Client: The target is a Lactobacillaceae protein containing the N-terminal domain of the transcription regulator PadR.

Target sequence: MNTQLKKGLLDICVLAELREKESYGYAIINDLAPLIEISESTLYPILKRLLTKKAITSKSKIHNNRVRKYYQITDIGRQEIDEFVGEWGQVEKIISFIKGDEIDG

Starting nanobody, numbered sequentially: EVQLVESGGGVVQPGRSLRLSCAASGFIDDDDYIHWVRQAPGKGLEWIGNIAGSSSIDYNPSLKSLVTISRDDSTNTLYLQMNSLRAEDTAIYYCARDNFDGLEFSFPDLSWGKGTLVTVSS

The predicted pose of the binder on its target:
């Protein structure tokens, strides 16, 4: 899979996991594993990007005498999911054209 | 690179209050966290709390009623206010920067200041 295409899709996958509940890094990896495999080194740049654009926020909690960061989606993040899903219809039209399907319009 | 310098430690009588300072040099991003951590003699590290560049503050629940973290944006300085000090609060107090260059963090992974000693003694 092309690295640029995979990065764009993974950002939305991470946001979608956080839409349902707050979570933390290794939980996100485990929860996404049935759909798409990601490594720690793949996930942390995604989390940093999403924090920078304010699509998610973080807070610190104590877990087993260590501090763990938990992430929550924001309204900006929810909008990014909606925009991605909304744009997918145009991708489907383009794919139909590429496959040689007849496009009305 | 951000450097952190703690100050305000010293000898204080039980029951008194003390405010520690953490002067930060350099740029601190909104997603960067500065932590207050302490280490009593012969003990492990104990997290007190943190403050994010966005001014979000989290506390260790066991210390929340005893401490207040704050920041002065004009001097780029963070503060730890401690009240009703007890002998068991004797420790080296550190501020430490969380750079967020990994998926999860523990205290040893932070960028530490040099520490300031607080001794609570009659």
């Amino acid at each position: 899979m092309n690295t640029q295409l995979k990065k764009g899709l993974l950002d939305i996958c991470v946001l979608a996991e956080l839409r349902e509940k707050e979570s933390y890094g290794y939980a996100i990896i485990n929860d996404l594993a049935p759909l798409i495999e990601i490594s720690e080194s793949t996930l942390y740049p995604i989390l940093k990007r999403l924090l920078t654009k304010k699509a998610i926020t973080s807070k610190s909690k104590i877990h087993n005498n260590r501090v763990r960061k938990y992430y929550q989606i924001t309204d900006i993040g929810r909008q990014e999911i909606d925009e991605f899903v909304g744009e997918w219809g145009q991708v489907e039209k383009i794919i139909s054209f590429i496959k040689g399907d007849e496009i009305d319009g | 690179e951000v450097q952190l310098v703690e100050s305000g430690g010293g000898v204080v009588q039980p029951g008194r209050s003390l405010r520690l300072s953490c002067a930060a040099s350099g740029f601190i991003d909104d997603d960067d966290y500065i932590h207050w951590v302490r280490q009593a003699p012969g003990k492990g590290l104990e997290w007190i709390g943190n403050i994010a560049g966005s001014s979000s503050i989290d506390y260790n629940p066991s210390l929340k009623s005893l401490v207040t973290i704050s920041r002065d944006d004009s001097t780029n300085t963070l503060y730890l206010q401690m009240n009703s000090l007890r002998a068991e609060d004797t420790a080296i107090y550190y501020c430490a920067r969380d750079n967020f260059d990994g998926l999860e963090f523990s205290f040893p992974d932070l960028s530490w200041g040099k520490g300031t000693l607080v001794t609570v003694s009659s």

Consultant: Binding is not measured here; all structures and outcomes are computed predictions.

Client: What do the binder edits D101→K and F107→L, both in CDR3, do?

Consultant: This variant is predicted to bind much more tightly and becomes the baseline. The starting design has no reliable placement, whereas now K101 grazes the target's Y44, and L107 its I62, N65 and V67. Such faint contacts hardly explain the gain, and neither edit can be credited alone.

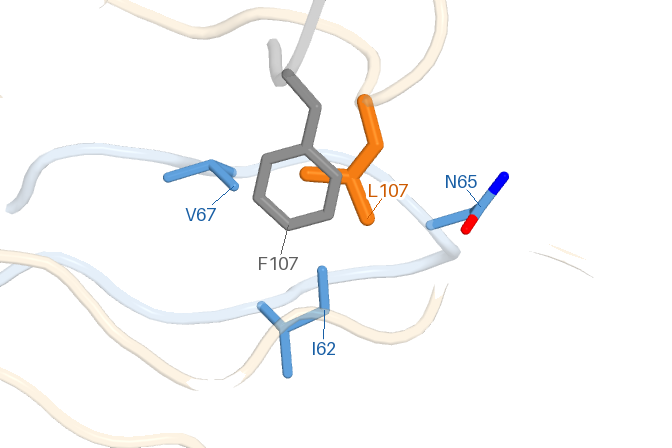
F107→L near target I62, N65 and V67, with the old side chain gray, the new one orange and target residues blue. Here and below, any dashes link polar atoms that lie close in one sampled model; the discussion ignores those that don't recur across predictions.

Client: What about K101→G with F105→Y, also in CDR3?

Consultant: Predicted affinity is lower, so the baseline stays. Glycine, like lysine, only brushes target Y44. Y105 keeps the backbone hydrogen bond to target V67 but loses phenylalanine's packing against it. That loss, or a floppier loop with glycine, could be responsible.

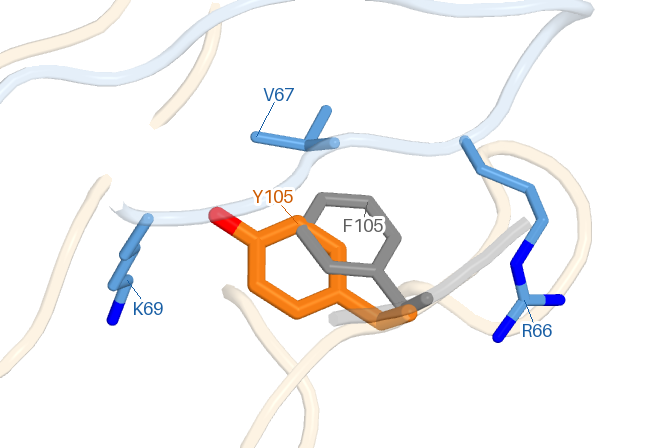
F105→Y beside target R66, V67 and K69.

Client: And D58→N in CDR2 with F100→E in CDR3?

Consultant: The modelled interaction gets weaker, and neither edit is kept. D58 rests against the target's K59 and S60 and hydrogen-bonds to the S60 backbone; asparagine scarcely reaches either. E100 gains a bond from its backbone to target Y44, which F100 only skims, but this apparently does not compensate.

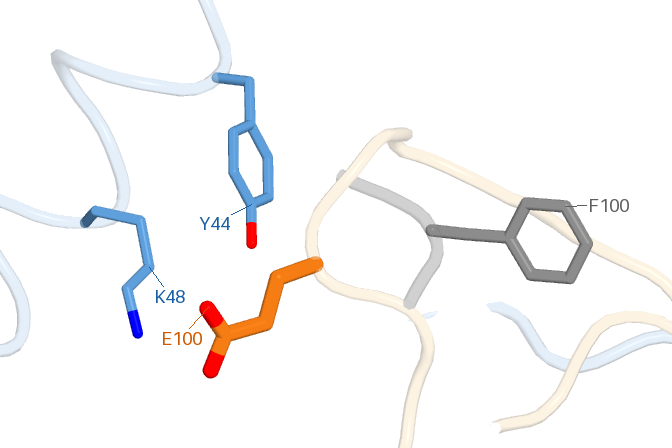
F100→E with target Y44 and K48.

Client: How does H35→L in CDR1 fare with S56→E in CDR2?

Consultant: Predicted affinity is far lower, so the baseline holds. H35 lightly touches target V67, and S56 target S58, while the variant cannot be placed reliably. Those slight contacts don't explain so large a drop.

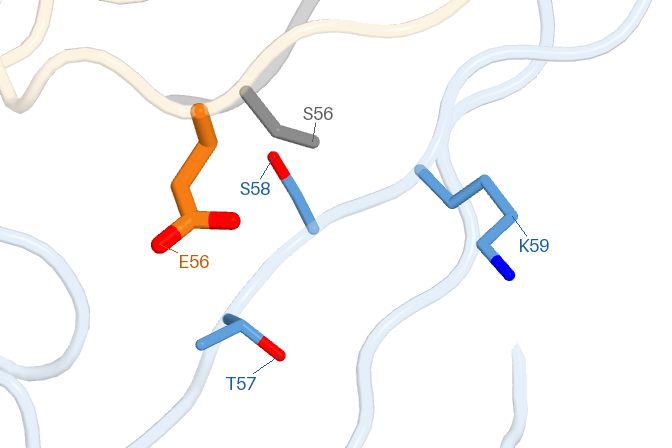
S56→E alongside target T57, S58 and K59.

Client: What if F105→Y is paired with G102→K in CDR3?

Consultant: The modelled interaction gets stronger, and both edits join the baseline. G102 has no steady partner, while K102 just reaches target E40, an opposite charge. Y105 retains the backbone bond to target V67. Elsewhere, binder D31, H35 and L107 gain contacts with target T52, V67 and I62, respectively. Since F105→Y also appears in a losing variant, its companion edit probably makes the difference.

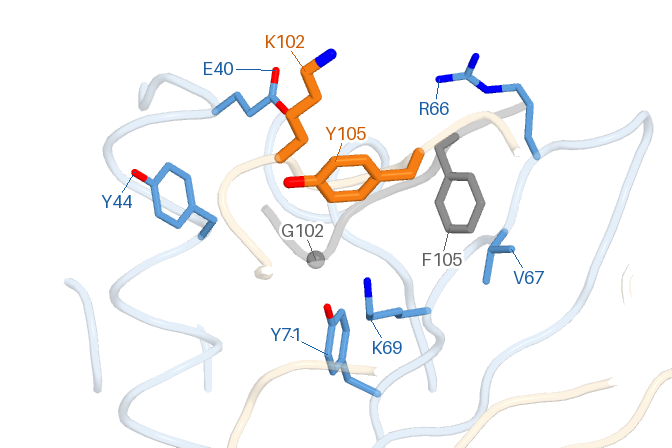
F105→Y and G102→K among target E40, Y44, R66, V67, K69 and Y71.

Client: What comes of D58→N with K102→R?

Consultant: The variant is predicted to bind much more weakly and is set aside. N58 again gives up the hold on target K59 and S60, while R102 only grazes target E40 and Y44. Binder D31 also loses target K48 and T52. Arginine preserves the charge at 102, so I suspect the lost charge at 58, though the edits are not separated.

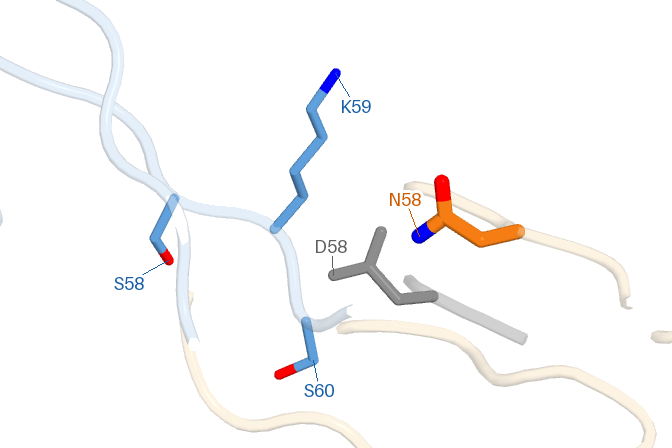
D58→N next to target S58, K59 and S60.

Client: And D31→S in CDR1 with S56→N in CDR2?

Consultant: Predicted affinity is higher, making this the baseline. Where S56 hardly reaches target S58, the longer asparagine hydrogen-bonds to both its backbone and side chain. S31 still lies against target K48 but lacks aspartate's bond to target T52, and binder D30 gains a salt bridge to target K54. The new polar contacts plausibly outweigh the loss.

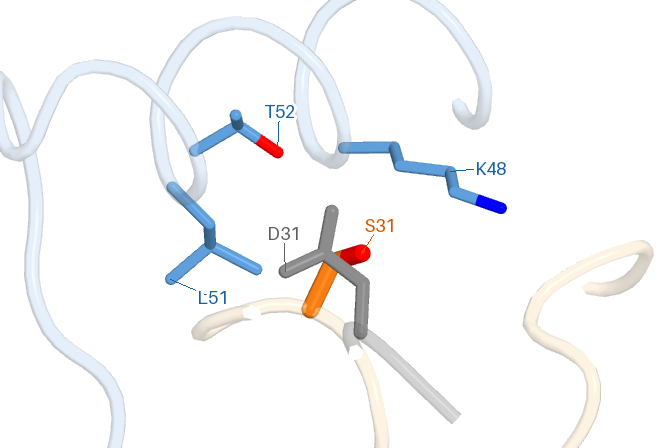
D31→S near target K48, L51 and T52.

Client: How about combining D58→N and K101→G?

Consultant: The modelled interaction gets much weaker, so both are dropped. N58 once more loosens from target K59 and S60. In this baseline K101 lies against target Y44, and glycine has no side chain to do so. The salt bridge from binder D30 to target K54 also disappears, although binder D32 gains one to target K48.

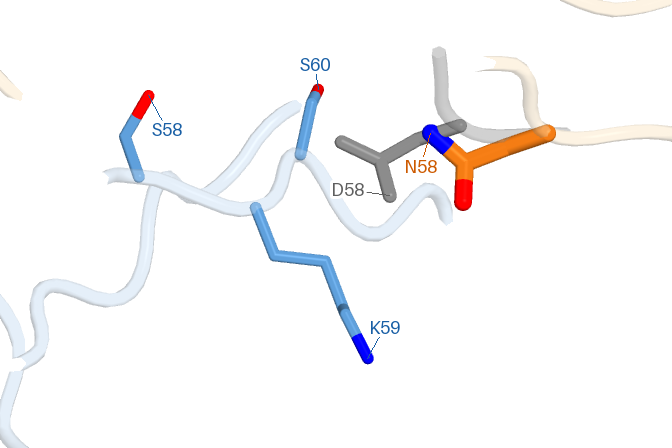
D58→N with target S58, K59 and S60.

Client: What happens with N56→G and F100→Q?

Consultant: This variant is predicted to bind more weakly, leaving the baseline unchanged. Glycine forfeits both hydrogen bonds to target S58. F100 by now nestles against the target's L47, K48 and L51, whereas Q100 instead bonds through its backbone to target Y44. A polar amide probably suits that leucine-lined helix face less than an aromatic ring does.

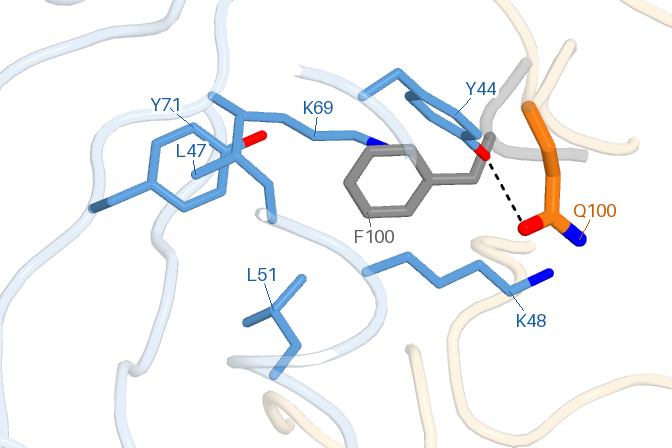
F100→Q amid target Y44, L47, K48, L51, K69 and Y71.

Client: And H35→I with K101→F?

Consultant: Predicted affinity falls sharply, and neither edit is carried forward. H35 sits against target V67, but isoleucine finds no steady contact. F101 only skims target E40 and Y44, losing lysine's closer fit to Y44. Added hydrophobicity seems little help when the side chains don't settle against the target.

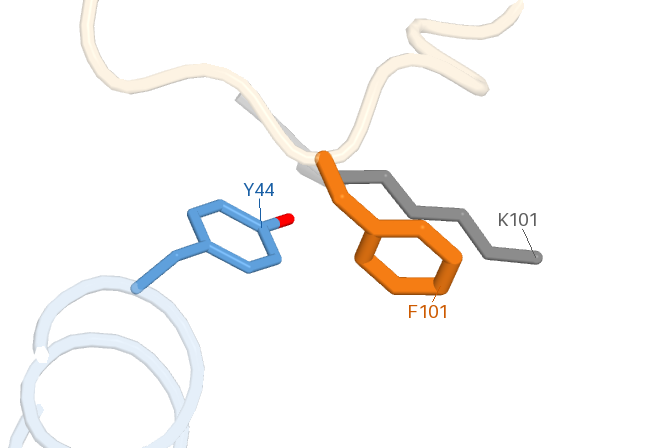
K101→F beside target Y44.

Client: What do N56→Y and L107→Y give?

Consultant: A much weaker modelled interaction, so the baseline stands. Y56 leans on target T57 in place of asparagine's bonds to target S58. Y107 meets target V67 more closely than leucine does, but binder H35 loses that same valine, and binder L103 loses its backbone bond to target E40. The rings may be displacing more useful contacts.

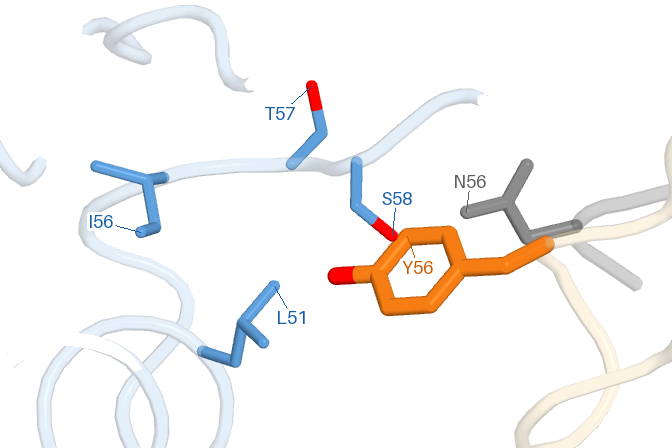
N56→Y near target L51, I56, T57 and S58.

Client: How do N50→D and N56→F, both in CDR2, compare?

Consultant: Predicted affinity is much lower, and the pair is discarded. D50 preserves asparagine's hydrogen bond to target S60, though it adds a charge. F56 rests on target L51 and T57 but loses the bonds to target S58. Again, a ring at 56 looks like a poor exchange, although the aspartate may contribute.

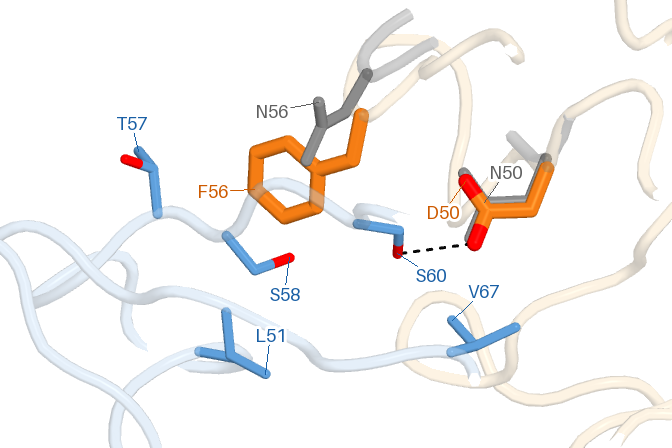
N56→F and N50→D with target L51, T57, S58, S60 and V67.

Client: What about D29→Q in CDR1 and D98→W in CDR3?

Consultant: The variant is predicted to bind more weakly and is not adopted. D98 forms a salt bridge with target K69, which tryptophan can only lie against. Position 29 merely swaps a faint touch on target T52 for one on K48, so the missing charge pair is the likelier cause.

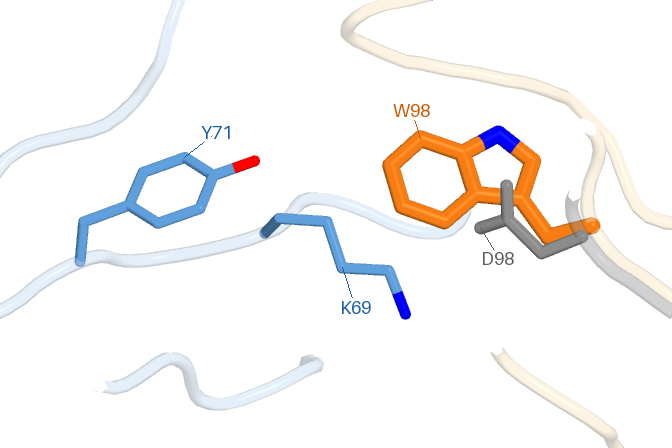
D98→W beside target K69 and Y71.

Client: And N50→Q with L103→R in CDR3?

Consultant: The modelled interaction gets far weaker, so the baseline remains. N50 bonds to target S60, and L103 tucks among the target's G25, Y26, E40, L43 and Y44. The variant has no dependable placement. A long, charged arginine may not fit that largely nonpolar pocket, but glutamine's extra length could also matter.

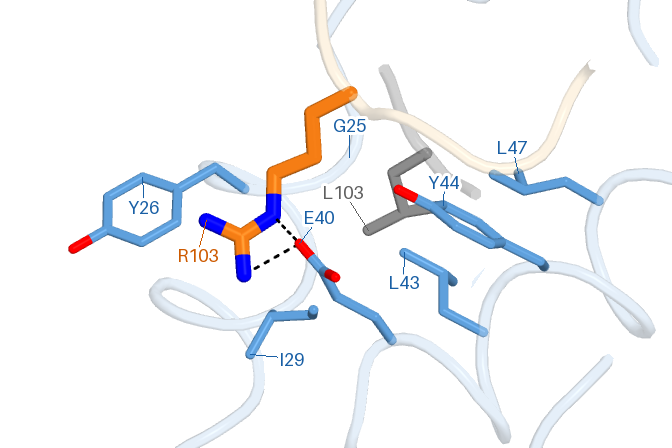
L103→R among target G25, Y26, I29, E40, L43, Y44 and L47.

Client: What follows from N50→F and L107→S?

Consultant: Predicted affinity is far lower, and both edits are left out. No trustworthy bound arrangement emerges, so I can only infer why. Phenylalanine cannot make asparagine's hydrogen bond to target S60, and serine removes a hydrophobic side chain that grazes target N65 and V67.

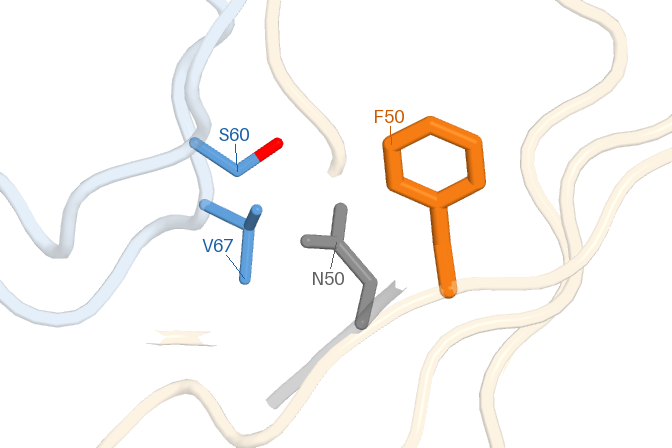
N50→F near target S60 and V67.

Client: And D58→W with L103→V?

Consultant: This variant is predicted to bind much more weakly, so the baseline is retained. Its position on the target is also uncertain. Tryptophan replaces the compact acid at target K59 and S60, while the shorter, branched valine may underfill leucine's pocket between target Y26 and Y44. Either could account for the drop.

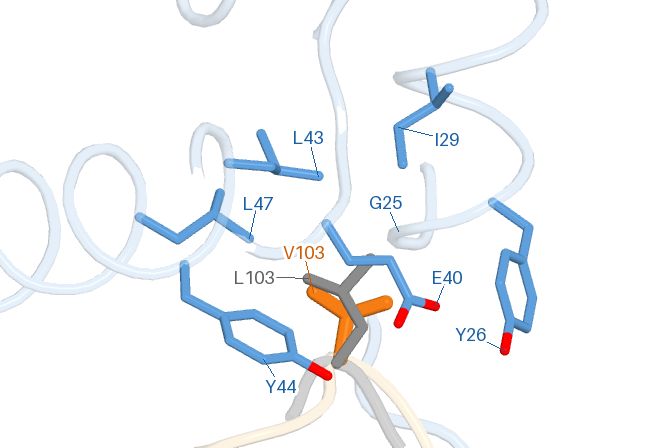
L103→V with target G25, Y26, I29, E40, L43, Y44 and L47.

Client: Which design is best overall?

Consultant: The baseline carrying D31→S, S56→N, D101→K, G102→K, F105→Y and F107→L. It is predicted to bind much more tightly than the start, with moderate confidence in the modelled interface.

Its sequence: EVQLVESGGGVVQPGRSLRLSCAASGFIDDSDYIHWVRQAPGKGLEWIGNIAGSSNIDYNPSLKSLVTISRDDSTNTLYLQMNSLRAEDTAIYYCARDNFKKLEYSLPDLSWGKGTLVTVSS

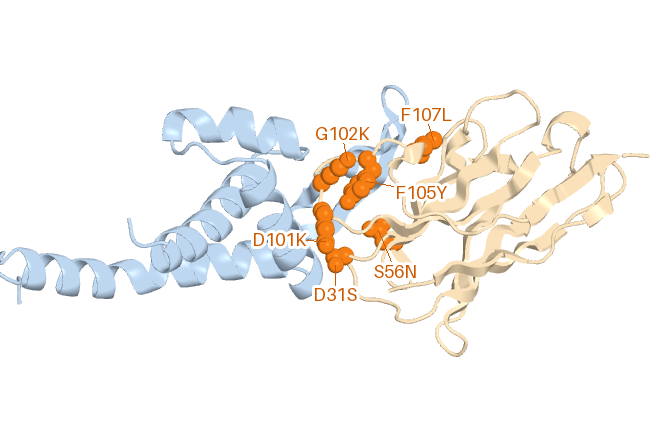
The whole final complex, with the target pale blue, the binder pale orange and side chains that differ from the start as orange spheres.

Client: So what does this target want from a binder?

Consultant: The predictions favor compact polar side chains in CDR2 along the target's S58 to S60 strand: asparagines at 50 and 56 for hydrogen bonds, and aspartate at 58 beside target K59. Nearby, binder H35 and framework W47 cover target V67, while Y105 pairs with its backbone.

Against the target's helices, they favor hydrophobic CDR3 anchors, with L103 in the pocket by target Y26 and Y44 and F100 on target L47 and L51, plus a lysine at 101 along Y44. Binder acids meet the target's basic residues: D30 pairs with K54, D98 with K69, and E104, which no edit tests, with R66 and R68.

They disfavor neutralizing binder positions 58 or 98, putting rings or glycine at 56, making 100 polar, and the replacements tried for H35, N50, K101 and L103. Because every variant carries paired edits, these preferences for single positions remain inferences.